The target was a hemerythrin-like domain-containing protein from Candidatus Pacearchaeota.

Target sequence: MITSVEIIKKEHIQIERELVEIEIIIDENEVNYPNLIHVFKNLFNYWDSHEEKEELLLKSLGREGAVIEKMILQHKELRGRKKVIQDAINSGNELELKITLDTDARFFIDKVRKHIAQEEELFKSLW

Starting nanobody, numbered sequentially along the chain: QVQLVESGGGLVQPGRSLRLSCAASGYTISTDPVAWYRQAPGKQRELVASINDLGGTDYADSVKGRFTISRDNGKNTVYLQMNSLKPEDTAVYYCNVPFDDYWGQGTQVTVSS

Predicted complex (target, then binder):
């Protein structure tokens, strides 16, 4: 019935909790990179399923095509940033990892928050 | 505060070229994807091209090979080079910063013989 919207909103709450945790870690004087990696892996573990639910919902809404295309473009960009971070984590190259996490973590947090805010606003307009 | 201003539109004959600009002020666009959309009379606004902060580009099938999106971060500006224009390219063209939902006012492109 509206279960998919409720599931997605709950997942947004969990994502925000993880973004806050990442932000706390990267704001410390000495960044705990193993802990930062752990939080990113937890977040990425369910990311594809979350995104798939969102795209199915967005396509089912019958909304203006430009709004849907914009949200899908955001998903594409987030997937690209996720892949950069994942590749750095998996590379085994400690310097590359530190550079990538130092530069991409804040941008990822910023973009995910903006995406969620716009998606939540879209959900409100359905009522 | 934040403005996206499109320019470079006009009336041209089929087969000619135009270069659209999207200049940002009050906002630095170098770390963001930027997209061009267009809206023809009586039609829905549609995605034309996008460019991300890493230089990756994407195009609607109807414009591939004819249009090129590019960015000049030093000028805080994104461009759309439109070659081999056709009457069906007639539309108002808008630039958009997807993650911040910023839109420009649009610039009219009319392709008519």
């Amino acid at each position: 019935m509206i279960t998919s919207v409720e599931i997605i909103k709950k997942e947004h709450i969990q994502i925000e909790r993880e973004l806050v945790e990442i932000e706390i870690i990267i704001d410390e004087n000495e960044v705990n990179y193993p802990n930062l990696i752990h939080v990113f892996k937890n977040l990425f573990n369910y990311w594809d399923s979350h995104e798939e639910k969102e795209e199915l919902l967005l396509k089912s809404l019958g909304r203006e095509g430009a709004v849907i295309e914009k949200m899908i473009l955001q998903h594409k960009e987030l997937r690209g940033r996720k892949k950069v971070i994942q590749d750095a984590i998996n590379s085994g190259n400690e310097l590359e990892l530190k550079i990538t996490l130092d530069t991409d973590a804040r941008f990822f947090i910023d973009k995910v928050r903006k995406h969620i805010a716009q998606e939540e606003e879209l959900f409100k307009s359905l009522w | 505060q934040v403005q996206l201003v499109e320019s470079g539109g006009g009336l041209v004959q089929p087969g000619r070229s135009l270069r659209l600009s999207c200049a940002a002020s009050g906002y630095t666009i170098s770390t963001d994807p930027v997209a061009w959309y267009r809206q023809a009379p009586g039609k829905q606004r549609e995605l034309v091209a996008s460019i991300n902060d890493l230089g990756g580009t994407d195009y609607a099938d109807s414009v591939k090979g004819r249009f090129t999106i590019s960015r000049d971060n030093g000028k805080n500006t994104v461009y759309l080079q439109m070659n081999s224009l056709k009457p069906e390219d007639t539309a108002v063209y808008y630039c958009n910063v997807p993650f911040d939902d910023y839109w420009g006012q649009g610039t009219q492109v009319t392709v008519s013989s």

All structures and binding outcomes here are computed predictions, with no experimental measurements behind them.

## Variant 1: F99->W

F99->W in CDR3 caused a large predicted loss against the starting design, the first reference. F99 had nestled against the target's Q74, E77, L78 and K111, with a backbone hydrogen bond to Q118. The mutant could not be placed reliably, perhaps because tryptophan was too bulky for that space.

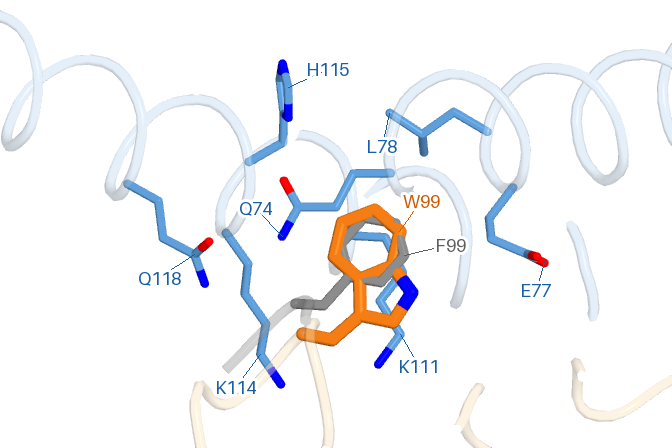
F99->W near target Q74, E77, L78, K111 and Q118, with the old side chain gray, the new one orange and target residues blue. Throughout, dashed lines are the polar contacts of just the one model drawn; some don't hold up in repeat predictions, and the text doesn't count them.

## Variant 2: P33->A, S50->E, D101->Y

With P33->A (CDR1), S50->E (CDR2) and D101->Y (CDR3), computed binding went down sharply. The original residues had rested on target E77, touched L73 and formed a salt bridge with K70, respectively. No dependable complex emerged, and the three effects could not be separated.

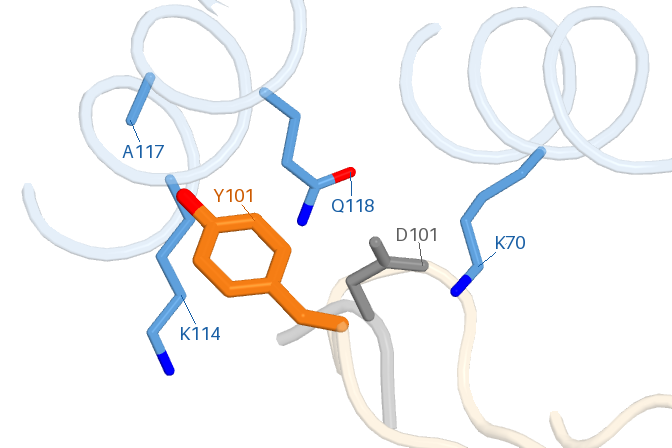
D101->Y with target K70, K114, A117 and Q118.

## Variant 3: D32->P, D58->N, D100->E

Combining D32->P (CDR1), D58->N (CDR2) and D100->E (CDR3) made a much poorer predicted binder. The aspartates had paired with the target lysines K111, K76 and K114, respectively. Two of those negative charges were removed, a possible cause, but the variant's placement was too uncertain to tell.

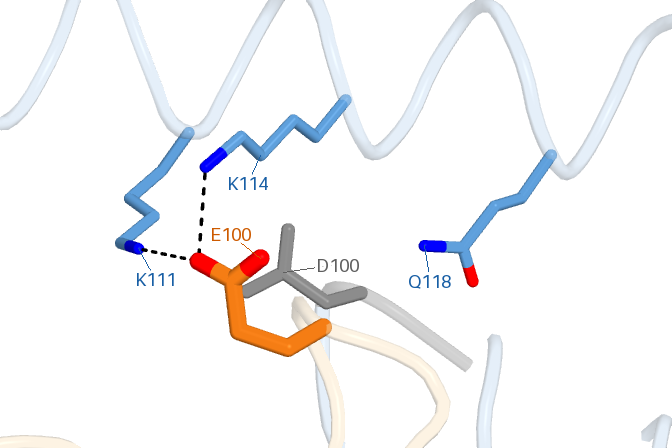
D100->E, one of this variant's mutations, with target K111, K114 and Q118.

## Variant 4: D100->E

D100->E alone gave a large predicted gain and became the reference. Like the aspartate, E100 lay against target K114 and formed a salt bridge with it, though it also approached the like-charged D110. The longer side chain may have met the lysine more comfortably, but the contacts did not explain so large a change. The result pointed to the other mutations as the trouble in variant 3.

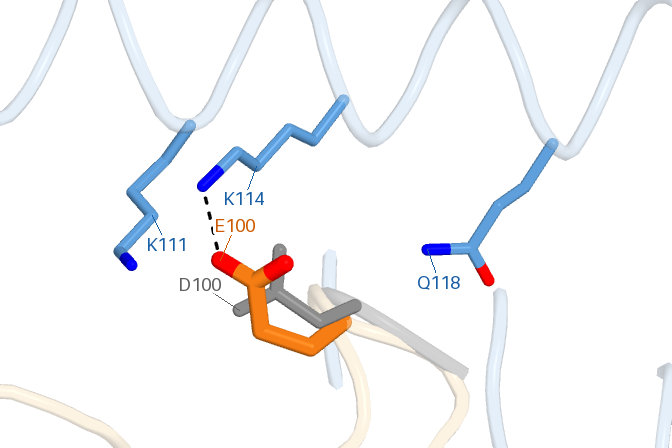
D100->E alone, with target K111, K114 and Q118.

## Variant 5: D53->A, D58->Q, D101->M

Predicted affinity was far lower with D53->A and D58->Q in CDR2 plus D101->M in CDR3. In the reference, D53 paired with target R81 and leaned on F107, D58 grazed K76, and D101 paired with K70 and touched Q118. Losing three acids that faced basic residues plausibly hurt, although no trustworthy pose was available to show which mattered.

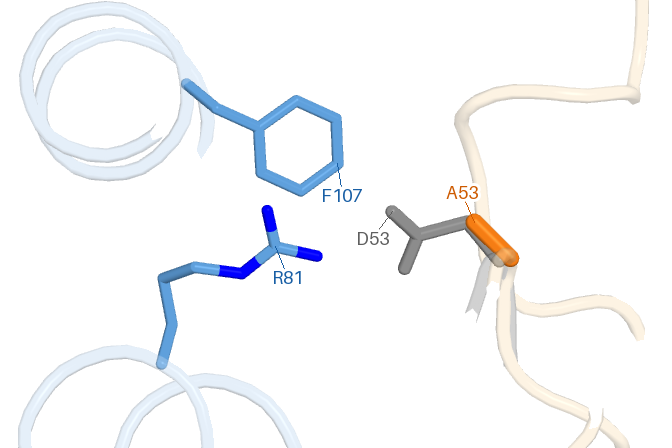
D53->A with target R81 and F107, the variant overlaid on the earlier design's pose.

## Variant 6: T31->S

T31->S in CDR1 left computed binding essentially unchanged, and the reference stayed. Threonine had rested against target F107, whereas serine, a methyl group smaller, only brushed it. That contact apparently contributed little.

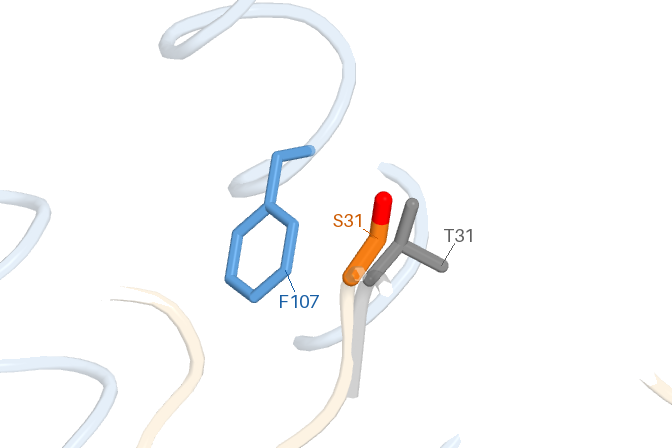
T31->S beside target F107.

## Variant 7: E100->P

The E100->P variant scored far below the reference. Proline could not replace the salt bridge to target K114, and its ring restricts the backbone. Either might explain why no convincing binding mode was found.

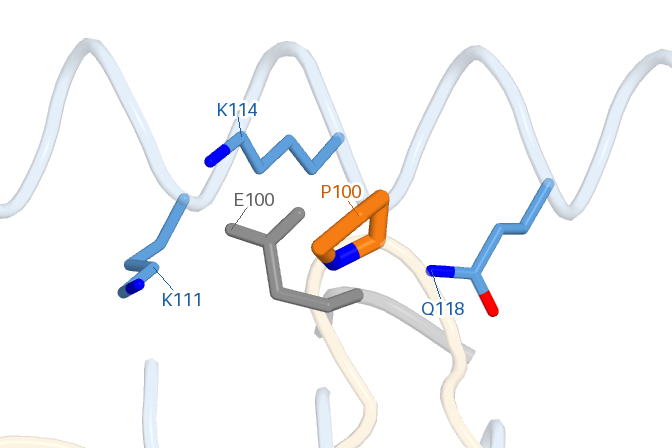
E100->P with target K111, K114 and Q118, the variant overlaid on the earlier design's pose.

## Variant 8: P33->A

P33->A on its own was a predicted loss. Alanine still touched target E77, as proline had, but the binder's P98 lost its backbone hydrogen bond to target Q118. The rigid proline may have helped set how the loops met the target.

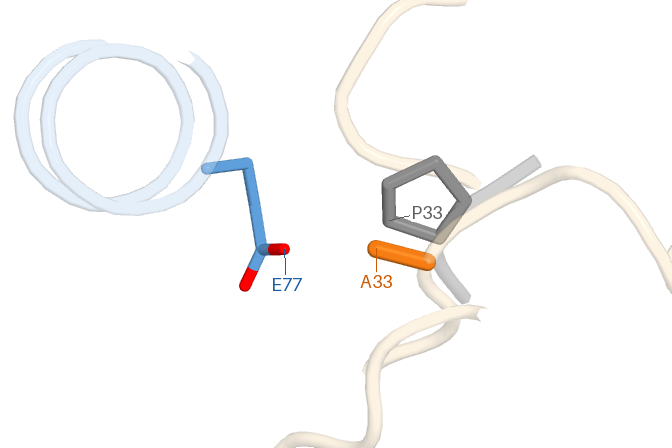
P33->A beside target E77.

## Variant 9: E100->Y

Computed binding fell steeply with E100->Y, and the complex could not be modelled with confidence. Tyrosine removed the like-charge pairing with target D110 but also gave up the salt bridge to K114. Together with the proline result, this suggested that the position needed its negative charge.

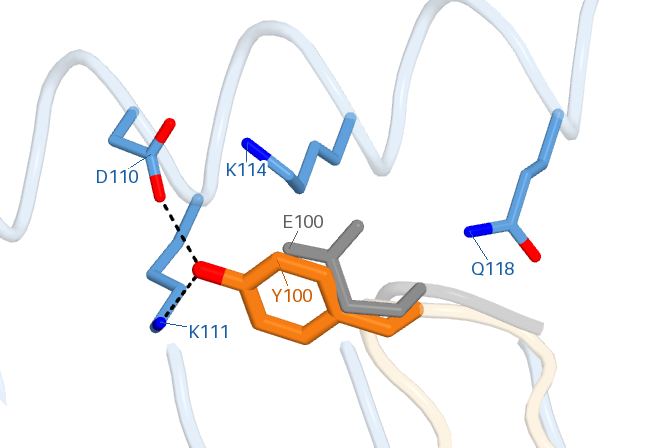
E100->Y with target D110, K111, K114 and Q118.

## Variant 10: T31->S, L54->I, P98->V

T31->S (CDR1), L54->I (CDR2) and P98->V (CDR3) together made a better predicted binder, which became the reference. S31 only skimmed target F107, and I54 had no stable contact where leucine had grazed R81. V98 kept proline's contact with target L73 and its backbone hydrogen bond to Q74. It now also pressed against Q74, while giving up the contact with K70 and the bond to Q118.

The surroundings shifted too. Target K70 lost its salt bridge with binder D101 and instead formed hydrogen bonds with N96 and the backbone of E100. Binder E100 no longer sat near target D110, and framework L47 reached target L73. Position 98 looked the likeliest source, but this variant did not isolate it.

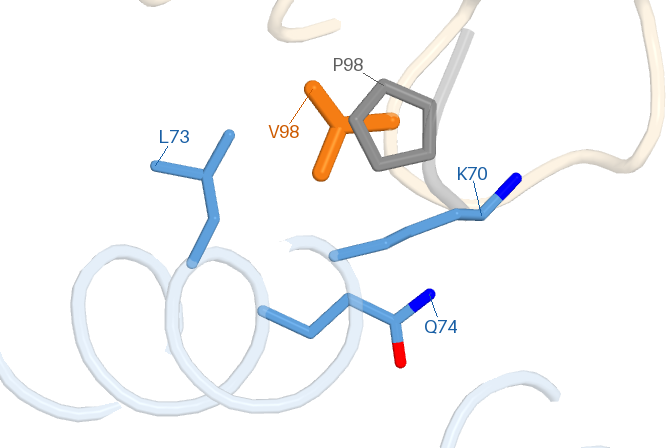
P98->V with target K70, L73 and Q74.

## Variant 11: N52->Y

N52->Y in CDR2 lowered predicted affinity. Asparagine's hydrogen bond to target E77 gave way to a ring lying across L73, K76 and E77. The backbones of binder D53 and I54 gained bonds to E77, and that of S31 to target K111. However, hydrogen bonds from binder Q44, R45 and N96 to target G65, A66 and K70, respectively, disappeared. The larger residue seemed to tilt the nanobody, trading framework contacts for loop contacts.

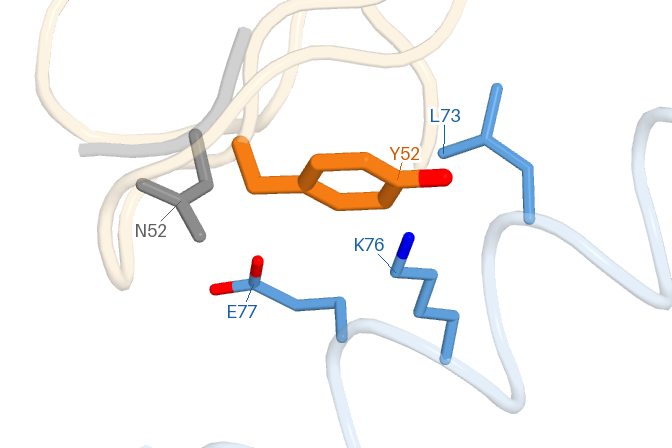
N52->Y with target L73, K76 and E77.

## Variant 12: N96->M

With N96->M in CDR3, computed binding went down. Methionine lay against target K70 but could not reproduce asparagine's hydrogen bond. Binder D101 regained its salt bridge to that lysine, while Q44 lost its bond to the target's G65 backbone. K70 appeared to favor a polar partner at position 96.

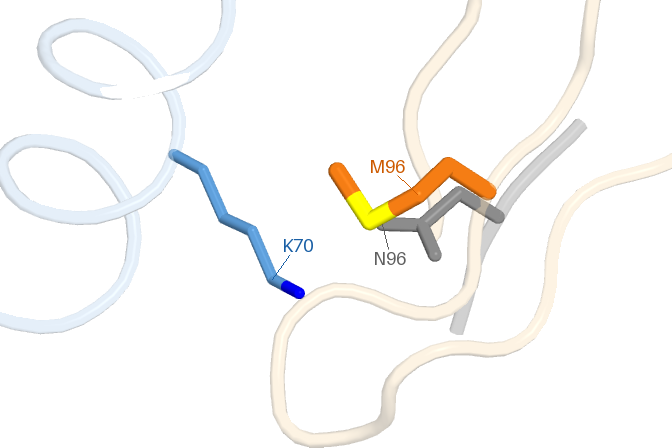
N96->M beside target K70.

## Variant 13: V98->P

Reverting V98->P produced a large predicted loss. Proline again touched target K70 and bonded through its backbone to Q118, but no longer pressed against Q74. Binder D101 paired with target K70, and E100 paired with K111 while returning close to D110. Meanwhile the binder lost R45's backbone bond to A66, L47's contact with L73 and N52's bond to E77.

The added salt bridges evidently did not compensate. This single change supported valine as the source of the gain in variant 10, perhaps because it let CDR3 and the framework settle on the target together.

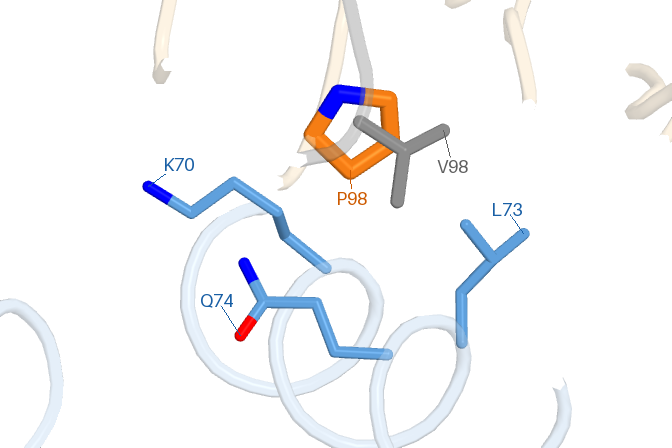
V98->P with target K70, L73 and Q74.

## Variant 14: D53->P, F99->Y, E100->R

The combination of D53->P, F99->Y and E100->R scored well below the reference, with no reliable pose. It removed the acids paired with target R81 and K114, put a positive charge where K114's partner had been, and added a hydroxyl to the closely surrounded ring at binder position 99. Any of these could have contributed.

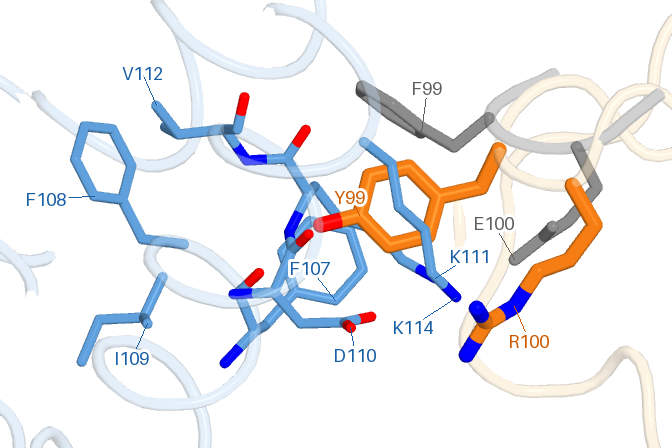
F99->Y and E100->R with target F107 through V112 and K114, the variant overlaid on the earlier design's pose.

## Variant 15: V98->I, F99->D, E100->W

Changing CDR3 with V98->I, F99->D and E100->W gave a far poorer predicted binder whose position was uncertain. Isoleucine was a modest enlargement next to target L73 and Q74. Aspartate replaced the ring that had covered target E77 and L78, and tryptophan could not form the K114 salt bridge. These last two seemed harsher, though none was tested alone.

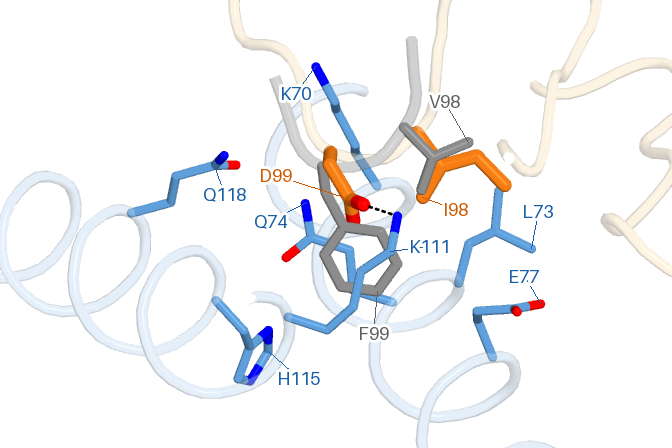
F99->D and V98->I with target K70, L73, Q74, E77, K111, H115 and Q118.

## Variant 16: D53->L

Predicted affinity was much lower after D53->L. Leucine settled against target F107 in place of the salt bridge to R81. The binder also lost N52's hydrogen bond to target E77 and R45's backbone bond to A66. The charge pair may therefore have helped seat the whole nanobody in a way that hydrophobic contact could not.

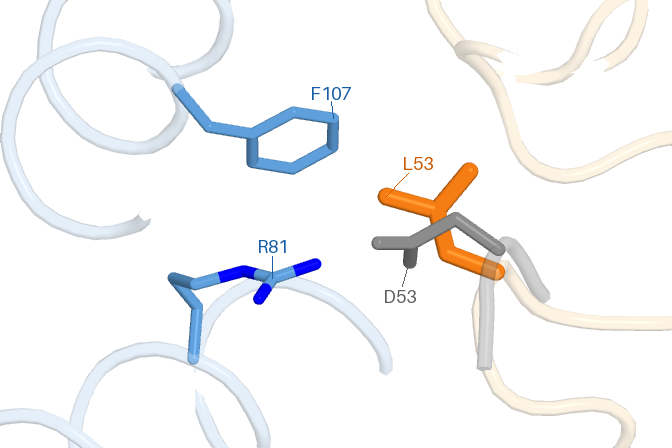
D53->L with target R81 and F107.

## Variant 17: S31->F, S50->I, F99->D

S31->F, S50->I and F99->D sent computed binding far down and left no credible complex. Bulkier residues replaced the serines beside target F107 and L73, while an acid replaced the phenylalanine next to target E77 and L78. Crowding and charge repulsion were both possible, but their shares were unknown.

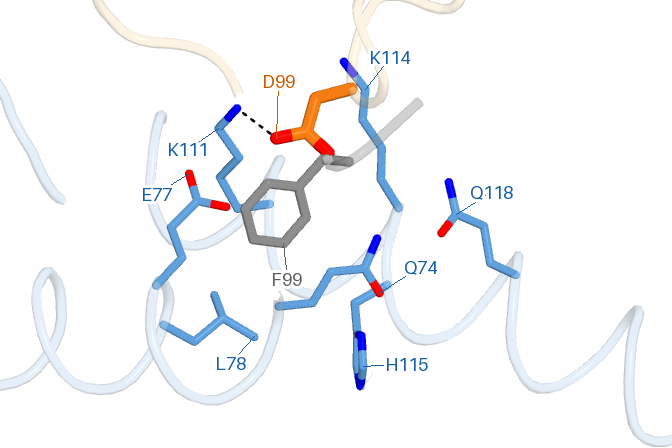
F99->D with target Q74, E77, L78, K111, K114, H115 and Q118.

## The resulting design

The best design was variant 10, carrying T31->S, L54->I, P98->V and D100->E. It was a large predicted gain over the start, with a confidently modelled interface.

Final sequence: QVQLVESGGGLVQPGRSLRLSCAASGYTISSDPVAWYRQAPGKQRELVASINDIGGTDYADSVKGRFTISRDNGKNTVYLQMNSLKPEDTAVYYCNVVFEDYWGQGTQVTVSS

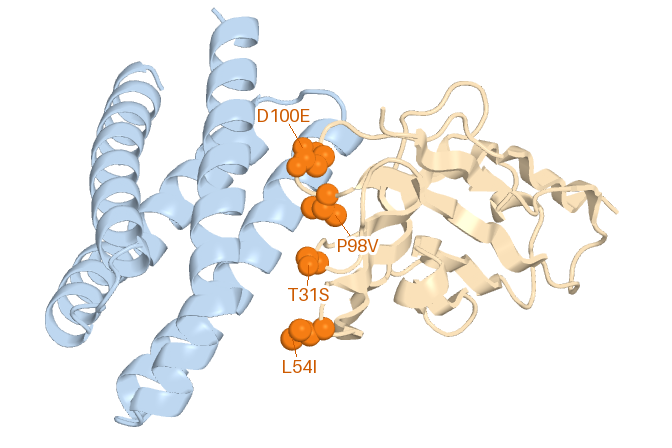
The whole final complex, with the target pale blue, the binder pale orange and side chains that differ from the start as orange spheres.

## What the target wanted

The predictions favored a CDR3 fitted closely to the target's helices. Binder V98 lay on target L73 and Q74, F99 sat among Q74, E77, L78 and K111, and E100 paired with K114. Valine was preferred to proline at 98, phenylalanine to tryptophan at 99, and glutamate to aspartate, proline or tyrosine at 100.

Around this core, the predictions favored an acid at binder position 53 for target R81, small hydrogen-bonding residues at 52 and 96 for E77 and K70, and proline at 33. Binder D32 and D58 paired with target K111 and K76, though neither was changed alone. Position 31 accepted serine or threonine.

The changes to avoid were added bulk at 52 or 99, removal of the acid at 53 or 100, and hydrophobic replacement of the polar contact at 96. New contacts did not improve computed binding when the framework's Q44, R45 or L47 lost its hold on target G65, A66 or L73.